# A nanobody against a ricin B lectin domain from Actinosynnema

Target, the ricin B lectin domain-containing protein of Actinosynnema sp. ALI-1.44 (possibly one domain of it): MADDREVVENGVRGLCLDNSNEKVGDTKQIRVQVWGCHGNDNQRWDLDRDTGEIKQGDLCLDGFSKREGGDVVLWPCNGKEHQKWWRDGKRFRNGANHELCLDADARADVGNGTRVQLYWCRGDDHANQLWFVHDLD

Starting nanobody (VHH): QVQLQESGGGLVQPGGSLRLSCIASGRTLSGYTIGWFRQVPGKERTFVSGIFWNSGSTYYVNSVKGRFTISRDRAKNTVYLQMNSLKPEDTAVYYCAAQDLLSTPQYWGQGTQVTVSS

Computed backbone of the complex, before any changes:
Amino acid sequence: MADDREVVENGVRGLCLDNSNEKVGDTKQIRVQVWGCHGNDNQRWDLDRDTGEIKQGDLCLDGFSKREGGDVVLWPCNGKEHQKWWRDGKRFRNGANHELCLDADARADVGNGTRVQLYWCRGDDHANQLWFVHDLD
Amino acid sequence: QVQLQESGGGLVQPGGSLRLSCIASGRTLSGYTIGWFRQVPGKERTFVSGIFWNSGSTYYVNSVKGRFTISRDRAKNTVYLQMNSLKPEDTAVYYCAAQDLLSTPQYWGQGTQVTVSS
Repeated sequence: MADDREVVENGVRGLCLDNSNEKVGDTKQIRVQVWGCHGNDNQRWDLDRDTGEIKQGDLCLDGFSKREGGDVVLWPCNGKEHQKWWRDGKRFRNGANHELCLDADARADVGNGTRVQLYWCRGDDHANQLWFVHDLD
Repeated sequence: QVQLQESGGGLVQPGGSLRLSCIASGRTLSGYTIGWFRQVPGKERTFVSGIFWNSGSTYYVNSVKGRFTISRDRAKNTVYLQMNSLKPEDTAVYYCAAQDLLSTPQYWGQGTQVTVSS
């Protein structure tokens, strides 16, 4: 069967949502970043159209901090609102606070290893908060 | 393509109620999220409430929790927003919007005016 998982490309283009496989500091949270698109397993996501969860296996994309500037991480799926994402045009709004969007941190040039965070949702002229979902068959 | 038509807006006194409807045509809403947004002149459109069509899961912004209820009627391909205990700050044009989680295009209705005033 074809792979049903998706690649999630950032609006800066050529950079994809990426499971770094690295812990955040001394926590058990896994750092999420953008990285050059390559389509390997750590850049392939299960986007659940029924729940709004964005998953890799049993891990969910998680905006647990619920505040602007807070990390977005991978954490075991727990059904909470901060692990659910609403598609709004090219943006993903966090379920715990719909004014916060999935955001590649643009304080410096956005590139390989740029952290993914929650930040106040902007318009279509803020490429770092825009995301394109692709099949890689 | 999804085509959306809102209805049910109007003028109501504070504390009153209105029920908005959003009728979808052109295709079924399987796999879609449907949301209500509102816009006050001179300000950006803001999210109010949403529903995942397949699961029926619902979401609300804090300012409307306990006062507004979103629901769907699968047979009529329709989403409703029941608005109770209305306040002057709920005055806005209300839009319904539909979008597939996997897709960029977002489909919008024309809007319906809700005015809460003595």

The site combines a hydrophobic patch (target Leu47 and Phe92), a loop from Arg49 to Thr51, and a stretch from Trp86 to Lys90, with His98 off to one side. The binder's CDR3 covers the patch and most of that stretch, while CDR2 meets the loop and His98. Both chains are numbered sequentially, without an antibody numbering scheme.

All structures and changes in binding are computed, and none has been checked by experiment. Each trial modifies the baseline, meaning the best design so far, and is compared with it.

## CDR3 and CDR2 around target Arg49

Trial 1, L101W/L102P, ranks far lower. In the baseline, both CDR3 leucines lie against target Leu47 and Arg49, with Leu101 also reaching Phe92 and Leu102 reaching Glu6. The variant has no reliable placement on the target, so neither the larger ring nor the stiffer backbone can be singled out.

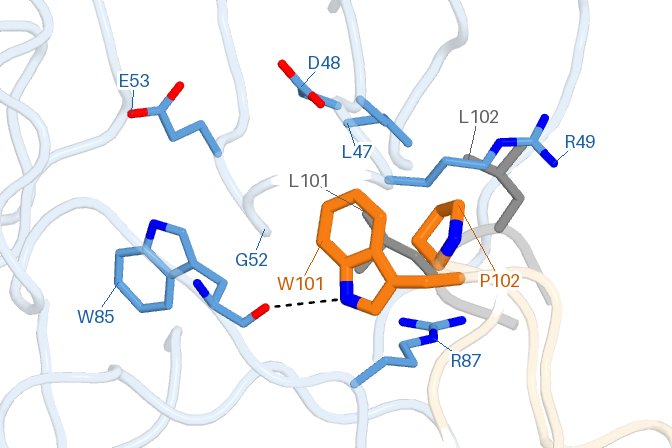
L101W/L102P near target Leu47, Arg49 and Arg87, with old side chains gray, new ones orange and target residues blue. Dashes in these pictures mark polar contacts in a single prediction; the discussion ignores those that don't recur across predictions.

Trial 2 makes D100S/T104P, and computed binding goes down sharply. Binder Asp100 forms a salt bridge with target Arg49, and binder Thr104 rests on target Lys90. The pair removes a charge and constrains CDR3; with the pose now uncertain, either could be responsible.

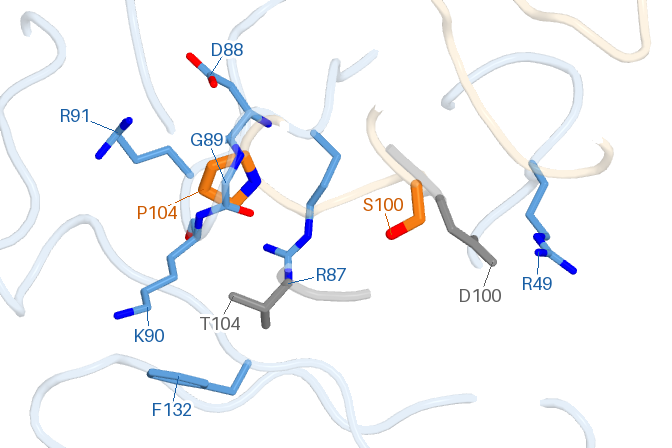
D100S/T104P overlaid on the baseline pose, near target Arg49 and Lys90.

In trial 3, F52N is predicted to be very harmful. The CDR2 phenylalanine covers target Asp50, Thr51 and Gly52, and the variant does not dock convincingly. A small polar amide probably cannot replace a flat ring lying along this loop.

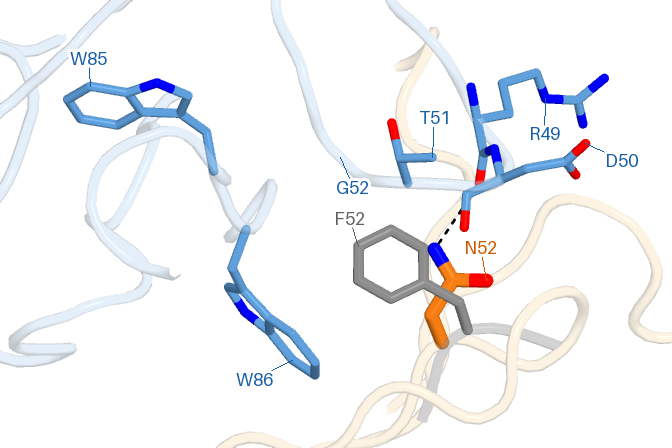
F52N beside target Asp50, Thr51 and Gly52.

L102E, trial 4, ranks much lower and yields no trustworthy complex. It puts a carboxylate where the binder's leucine touches target Leu47, Arg49 and Glu6. Burying charge against Leu47, close to acidic Glu6, plausibly costs more than Arg49 can repay.

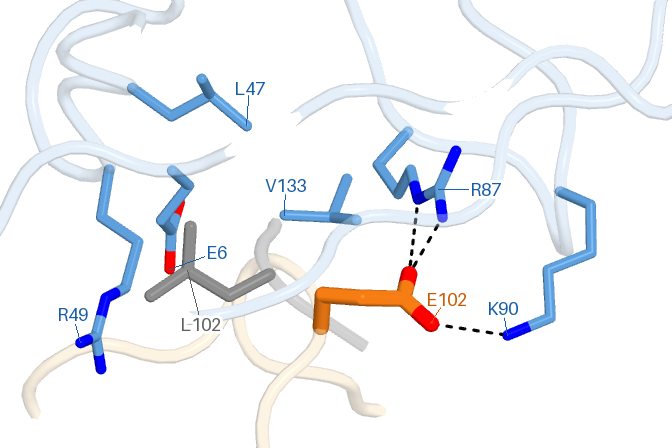
L102E among target Glu6, Leu47 and Arg49.

## The target's Arg87–Gly89 stretch and Asp50 loop

With Q99P in trial 5, computed binding goes down steeply. Binder Gln99, in CDR3, lies along target Arg87 and Asp88 and hydrogen-bonds to the Gly89 backbone. Proline cannot donate that bond and may distort the loop, though no dependable pose shows this.

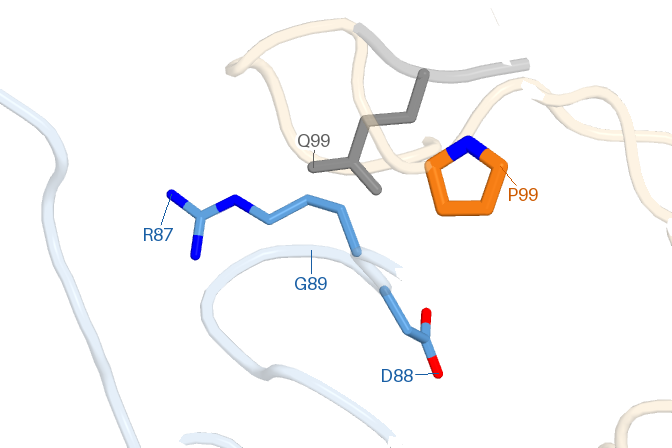
Q99P overlaid on the baseline pose, beside target Arg87, Asp88 and Gly89.

Trial 6, I34L/Q99W, also ranks far lower, with no settled pose. Binder Ile34 in CDR1 only grazes target Trp86, whereas tryptophan replaces the glutamine that bonds to target Gly89. Crowding there is plausible, but an effect of Leu34 on the fold cannot be excluded.

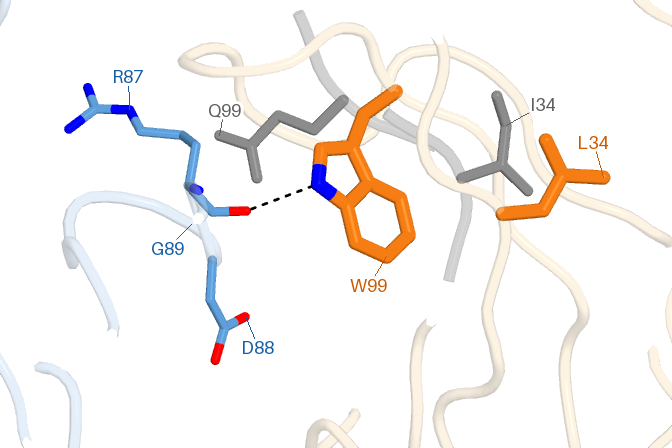
I34L/Q99W, with target Arg87, Asp88 and Gly89.

F52S/S103Q is predicted to be strongly harmful in trial 7, and the binder's placement becomes uncertain. Losing the ring over the target's Asp50 loop echoes trial 3. Binder Ser103 bonds to target Arg87 through its backbone, which glutamine could also do, so that substitution's share is unclear.

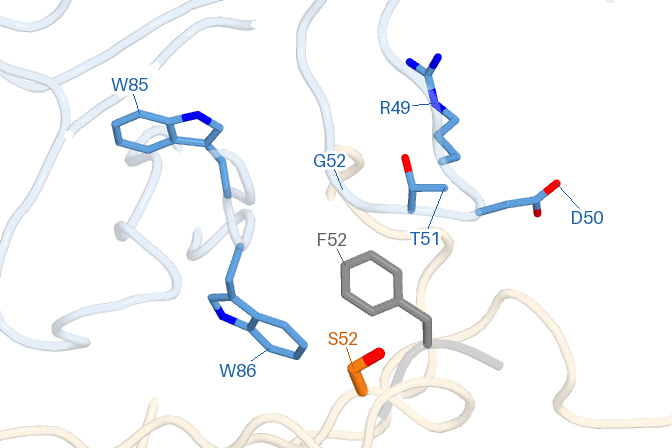
F52S beside target Asp50, Thr51 and Gly52.

Trial 8 combines S55H/D100I and ranks far below the baseline. Binder Ser55 in CDR2 hydrogen-bonds to the target's Asp50 backbone, where histidine may fit poorly, and isoleucine cannot pair with target Arg49. No credible pose emerges to separate these explanations.

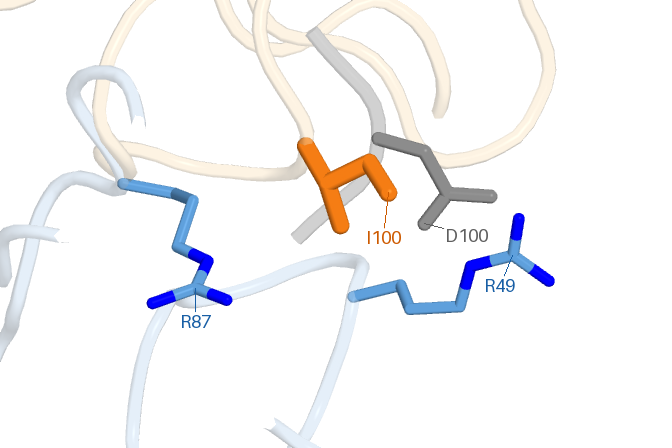
D100I overlaid on the baseline pose, near target Arg49 and Arg87.

For Q106E, trial 9, computed binding goes down by a wide margin and the pose is unresolved. Binder Gln106 in CDR3 hydrogen-bonds to target Asp88 and the Gly89 backbone. Glutamate keeps the shape but loses the donor and faces Asp88 with a like charge, the likely cause.

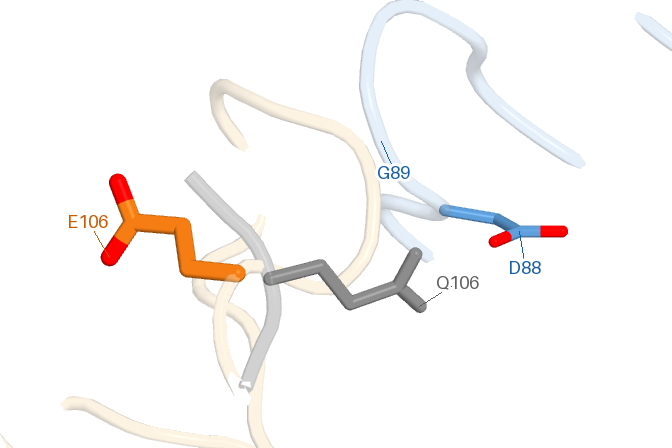
Q106E overlaid on the baseline pose, facing target Asp88 and Gly89.

Trial 10, T33S/Q99F/S103L, is predicted to be very harmful. It trims the CDR1 threonine resting on target Trp86, removes the amide that bonds to target Gly89, and makes binder position 103 hydrophobic. Without a reliable complex, the three effects remain entangled.

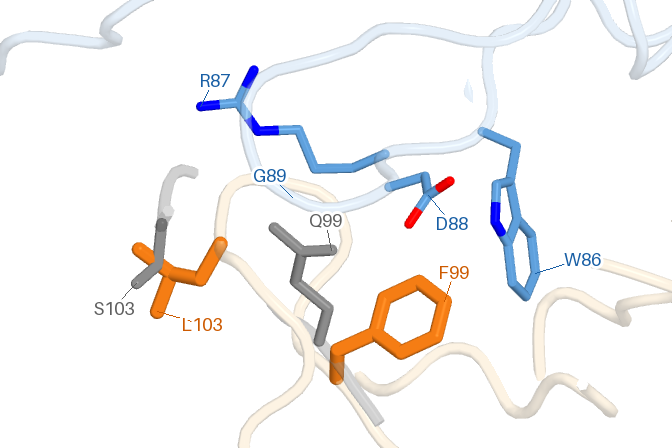
Q99F/S103L near target Trp86, Arg87, Asp88 and Gly89.

## The CDR3 tip and its flanks

Trial 11, L101W/L102P/S103R, ranks higher and becomes the baseline. Binder Trp101 keeps the leucine's packing partners, adds target Asp48, Gly52, Ile54 and Arg87, and hydrogen-bonds to the Trp85 backbone. Binder Pro102 sits on target Leu47 and Val133, and its backbone bonds to Arg87.

Binder Arg103 forms salt bridges with target Glu6 and Asp135 and bonds to the Val133 backbone, despite the nearby positive charge of Arg49. Only S103R separates this design from trial 1, so arginine makes the difference in this background, perhaps by anchoring the reshaped loop.

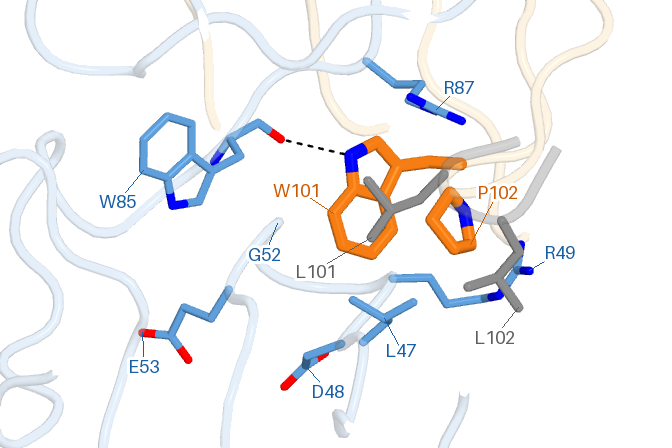
L101W/L102P near target Leu47, Arg49, Gly52, Trp85 and Arg87.

S55A/Q106F, in trial 12, ranks much lower. Binder Ala55 loses the hydrogen bond to the target's Asp50 backbone, and binder Phe106 loses the one to Asp88, only brushing Arg87 and Gly89. The bond from binder Gln99 to target Gly89 also disappears. The polar contacts on these flanks seem to matter, though their shares are unknown.

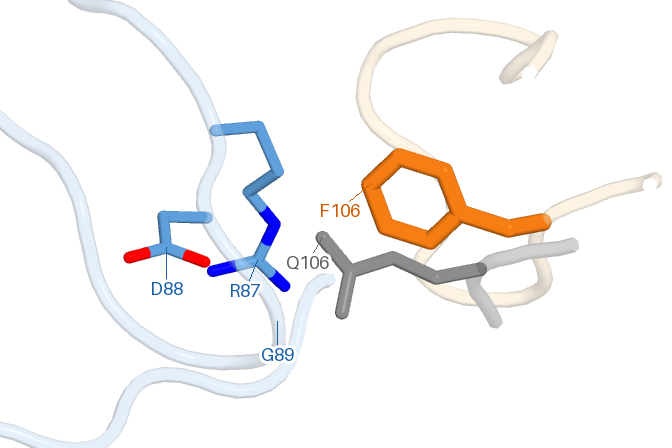
Q106F beside target Arg87, Asp88 and Gly89.

## CDR2 at target Trp86 and CDR3 at target Leu47

In trial 13, Y59L/P102G sends computed binding down sharply. Binder Leu59 keeps the tyrosine's contacts with target Trp86 and His98 but loses Gly95. Binder Gly102 scarcely reaches target Leu47 and Val133, and its backbone bond to Arg87 is gone. An emptier, more flexible tip is one plausible cause.

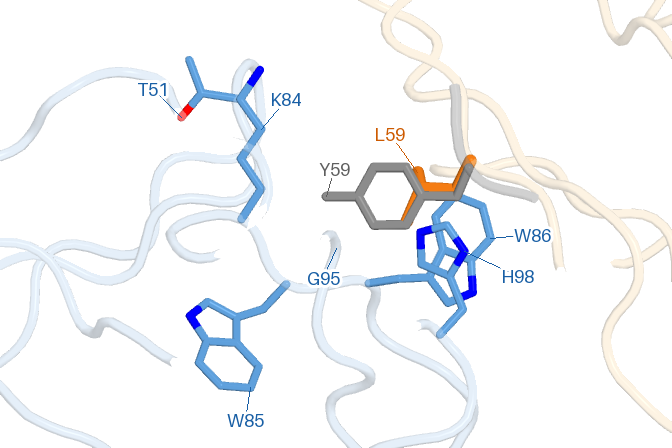
Y59L near target Trp86, Gly95 and His98.

Y59N/P102M, trial 14, is predicted to be helpful and is carried forward. Binder Asn59 still touches target Trp86 and His98 and adds a hydrogen bond to Glu81, which leucine could not offer. Binder Met102 packs against target Glu6, Leu47 and Arg49, while binder Arg103 loses its bridge to Glu6. Either substitution could account for the gain.

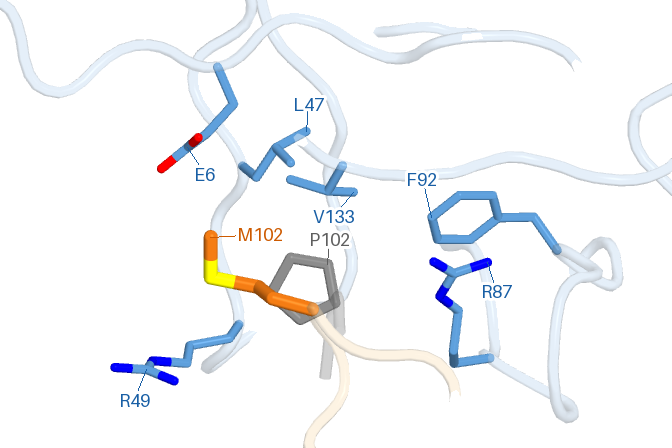
P102M among target Glu6, Leu47, Arg49 and Val133.

## CDR1 and the CDR3 backbone

Trial 15 makes G31N/M102P, and computed binding goes up, giving a new baseline. In CDR1, Asn31 leans on target Arg49, which glycine hardly reached. The restored binder Pro102 contacts target Leu47, Arg49 and Val133 and bonds to Arg87, and binder Arg103 pairs with target Glu6 and Asp135. Credit cannot be divided between the substitutions. Binder Asp100 loses its salt bridge to target Arg49, so that bridge appears dispensable here.

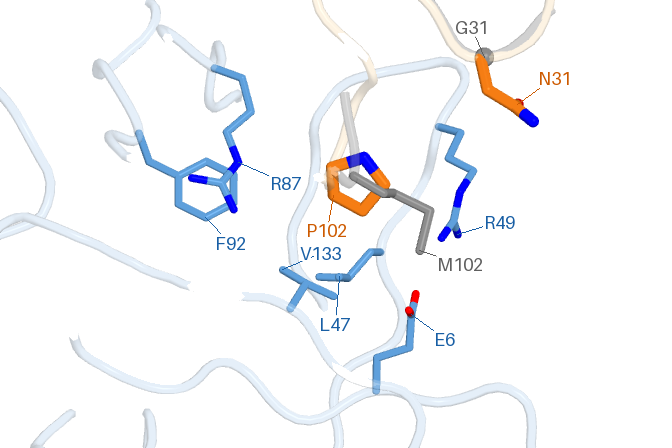
G31N/M102P near target Glu6, Leu47, Arg49 and Val133.

P105K ranks higher in trial 16 and is kept. Neither proline nor lysine at this CDR3 position touches the target consistently. Next door, binder Thr104 gains contact with target Gly89, while binder Gln106 loses its bond to that residue's backbone. The loop may relax without proline, but the contacts do not explain the gain.

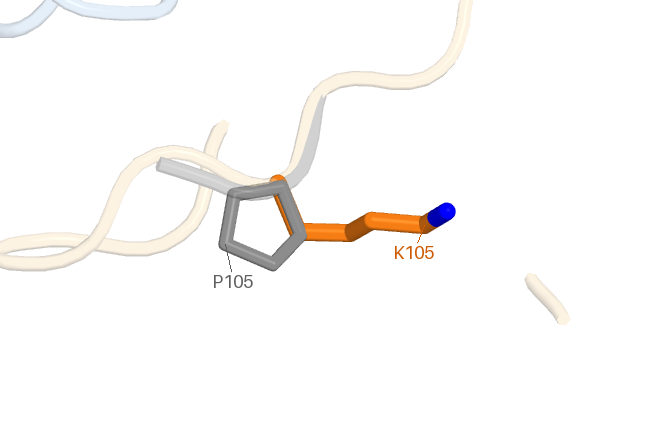
P105K, with no target residue close enough to be drawn.

## What this target wants

The best design carries G31N/Y59N/L101W/L102P/S103R/P105K. It ranks far higher than the start, and its interface is predicted with confidence.

Final sequence: QVQLQESGGGLVQPGGSLRLSCIASGRTLSNYTIGWFRQVPGKERTFVSGIFWNSGSTNYVNSVKGRFTISRDRAKNTVYLQMNSLKPEDTAVYYCAAQDWPRTKQYWGQGTQVTVSS

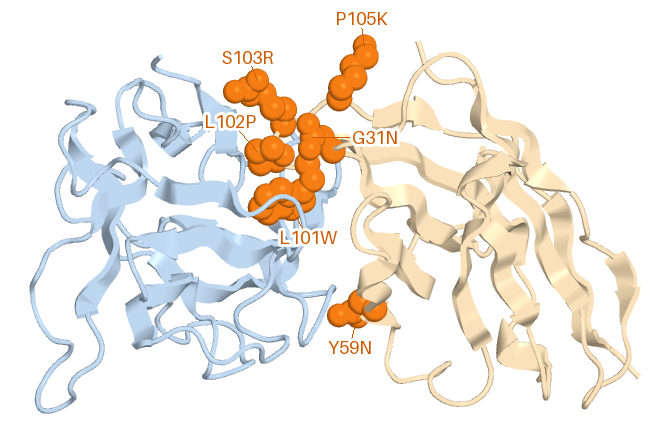
The final complex, with the target pale blue, the binder pale orange and side chains that differ from the start as orange spheres.

At the CDR3 tip, the predictions favor three binder residues together: Trp101 spanning target Leu47, Ile54 and Phe92, Pro102 on Leu47 and Val133, and Arg103 reaching Glu6. Leucine and methionine also serve at 102 in their respective backgrounds.

Around this core, they favor keeping the binder's aromatic Phe52 and small, polar Ser55 on the target's Asp50 loop, and neutral amides at 99 and 106 facing target Gly89 and Asp88. Binder Asn59 by target Glu81 and His98 and binder Asn31 by target Arg49 belong to favored combinations, while Lys105 is predicted to help without a steady contact of its own.

The predictions argue against acids at binder positions 102 and 106, a small polar residue at 52, proline at 99, and the Trp101/Pro102 pair with serine left at 103. Aromatics at 99 or 106 and glycine at 102 also look unfavorable, although each was tried only alongside other substitutions.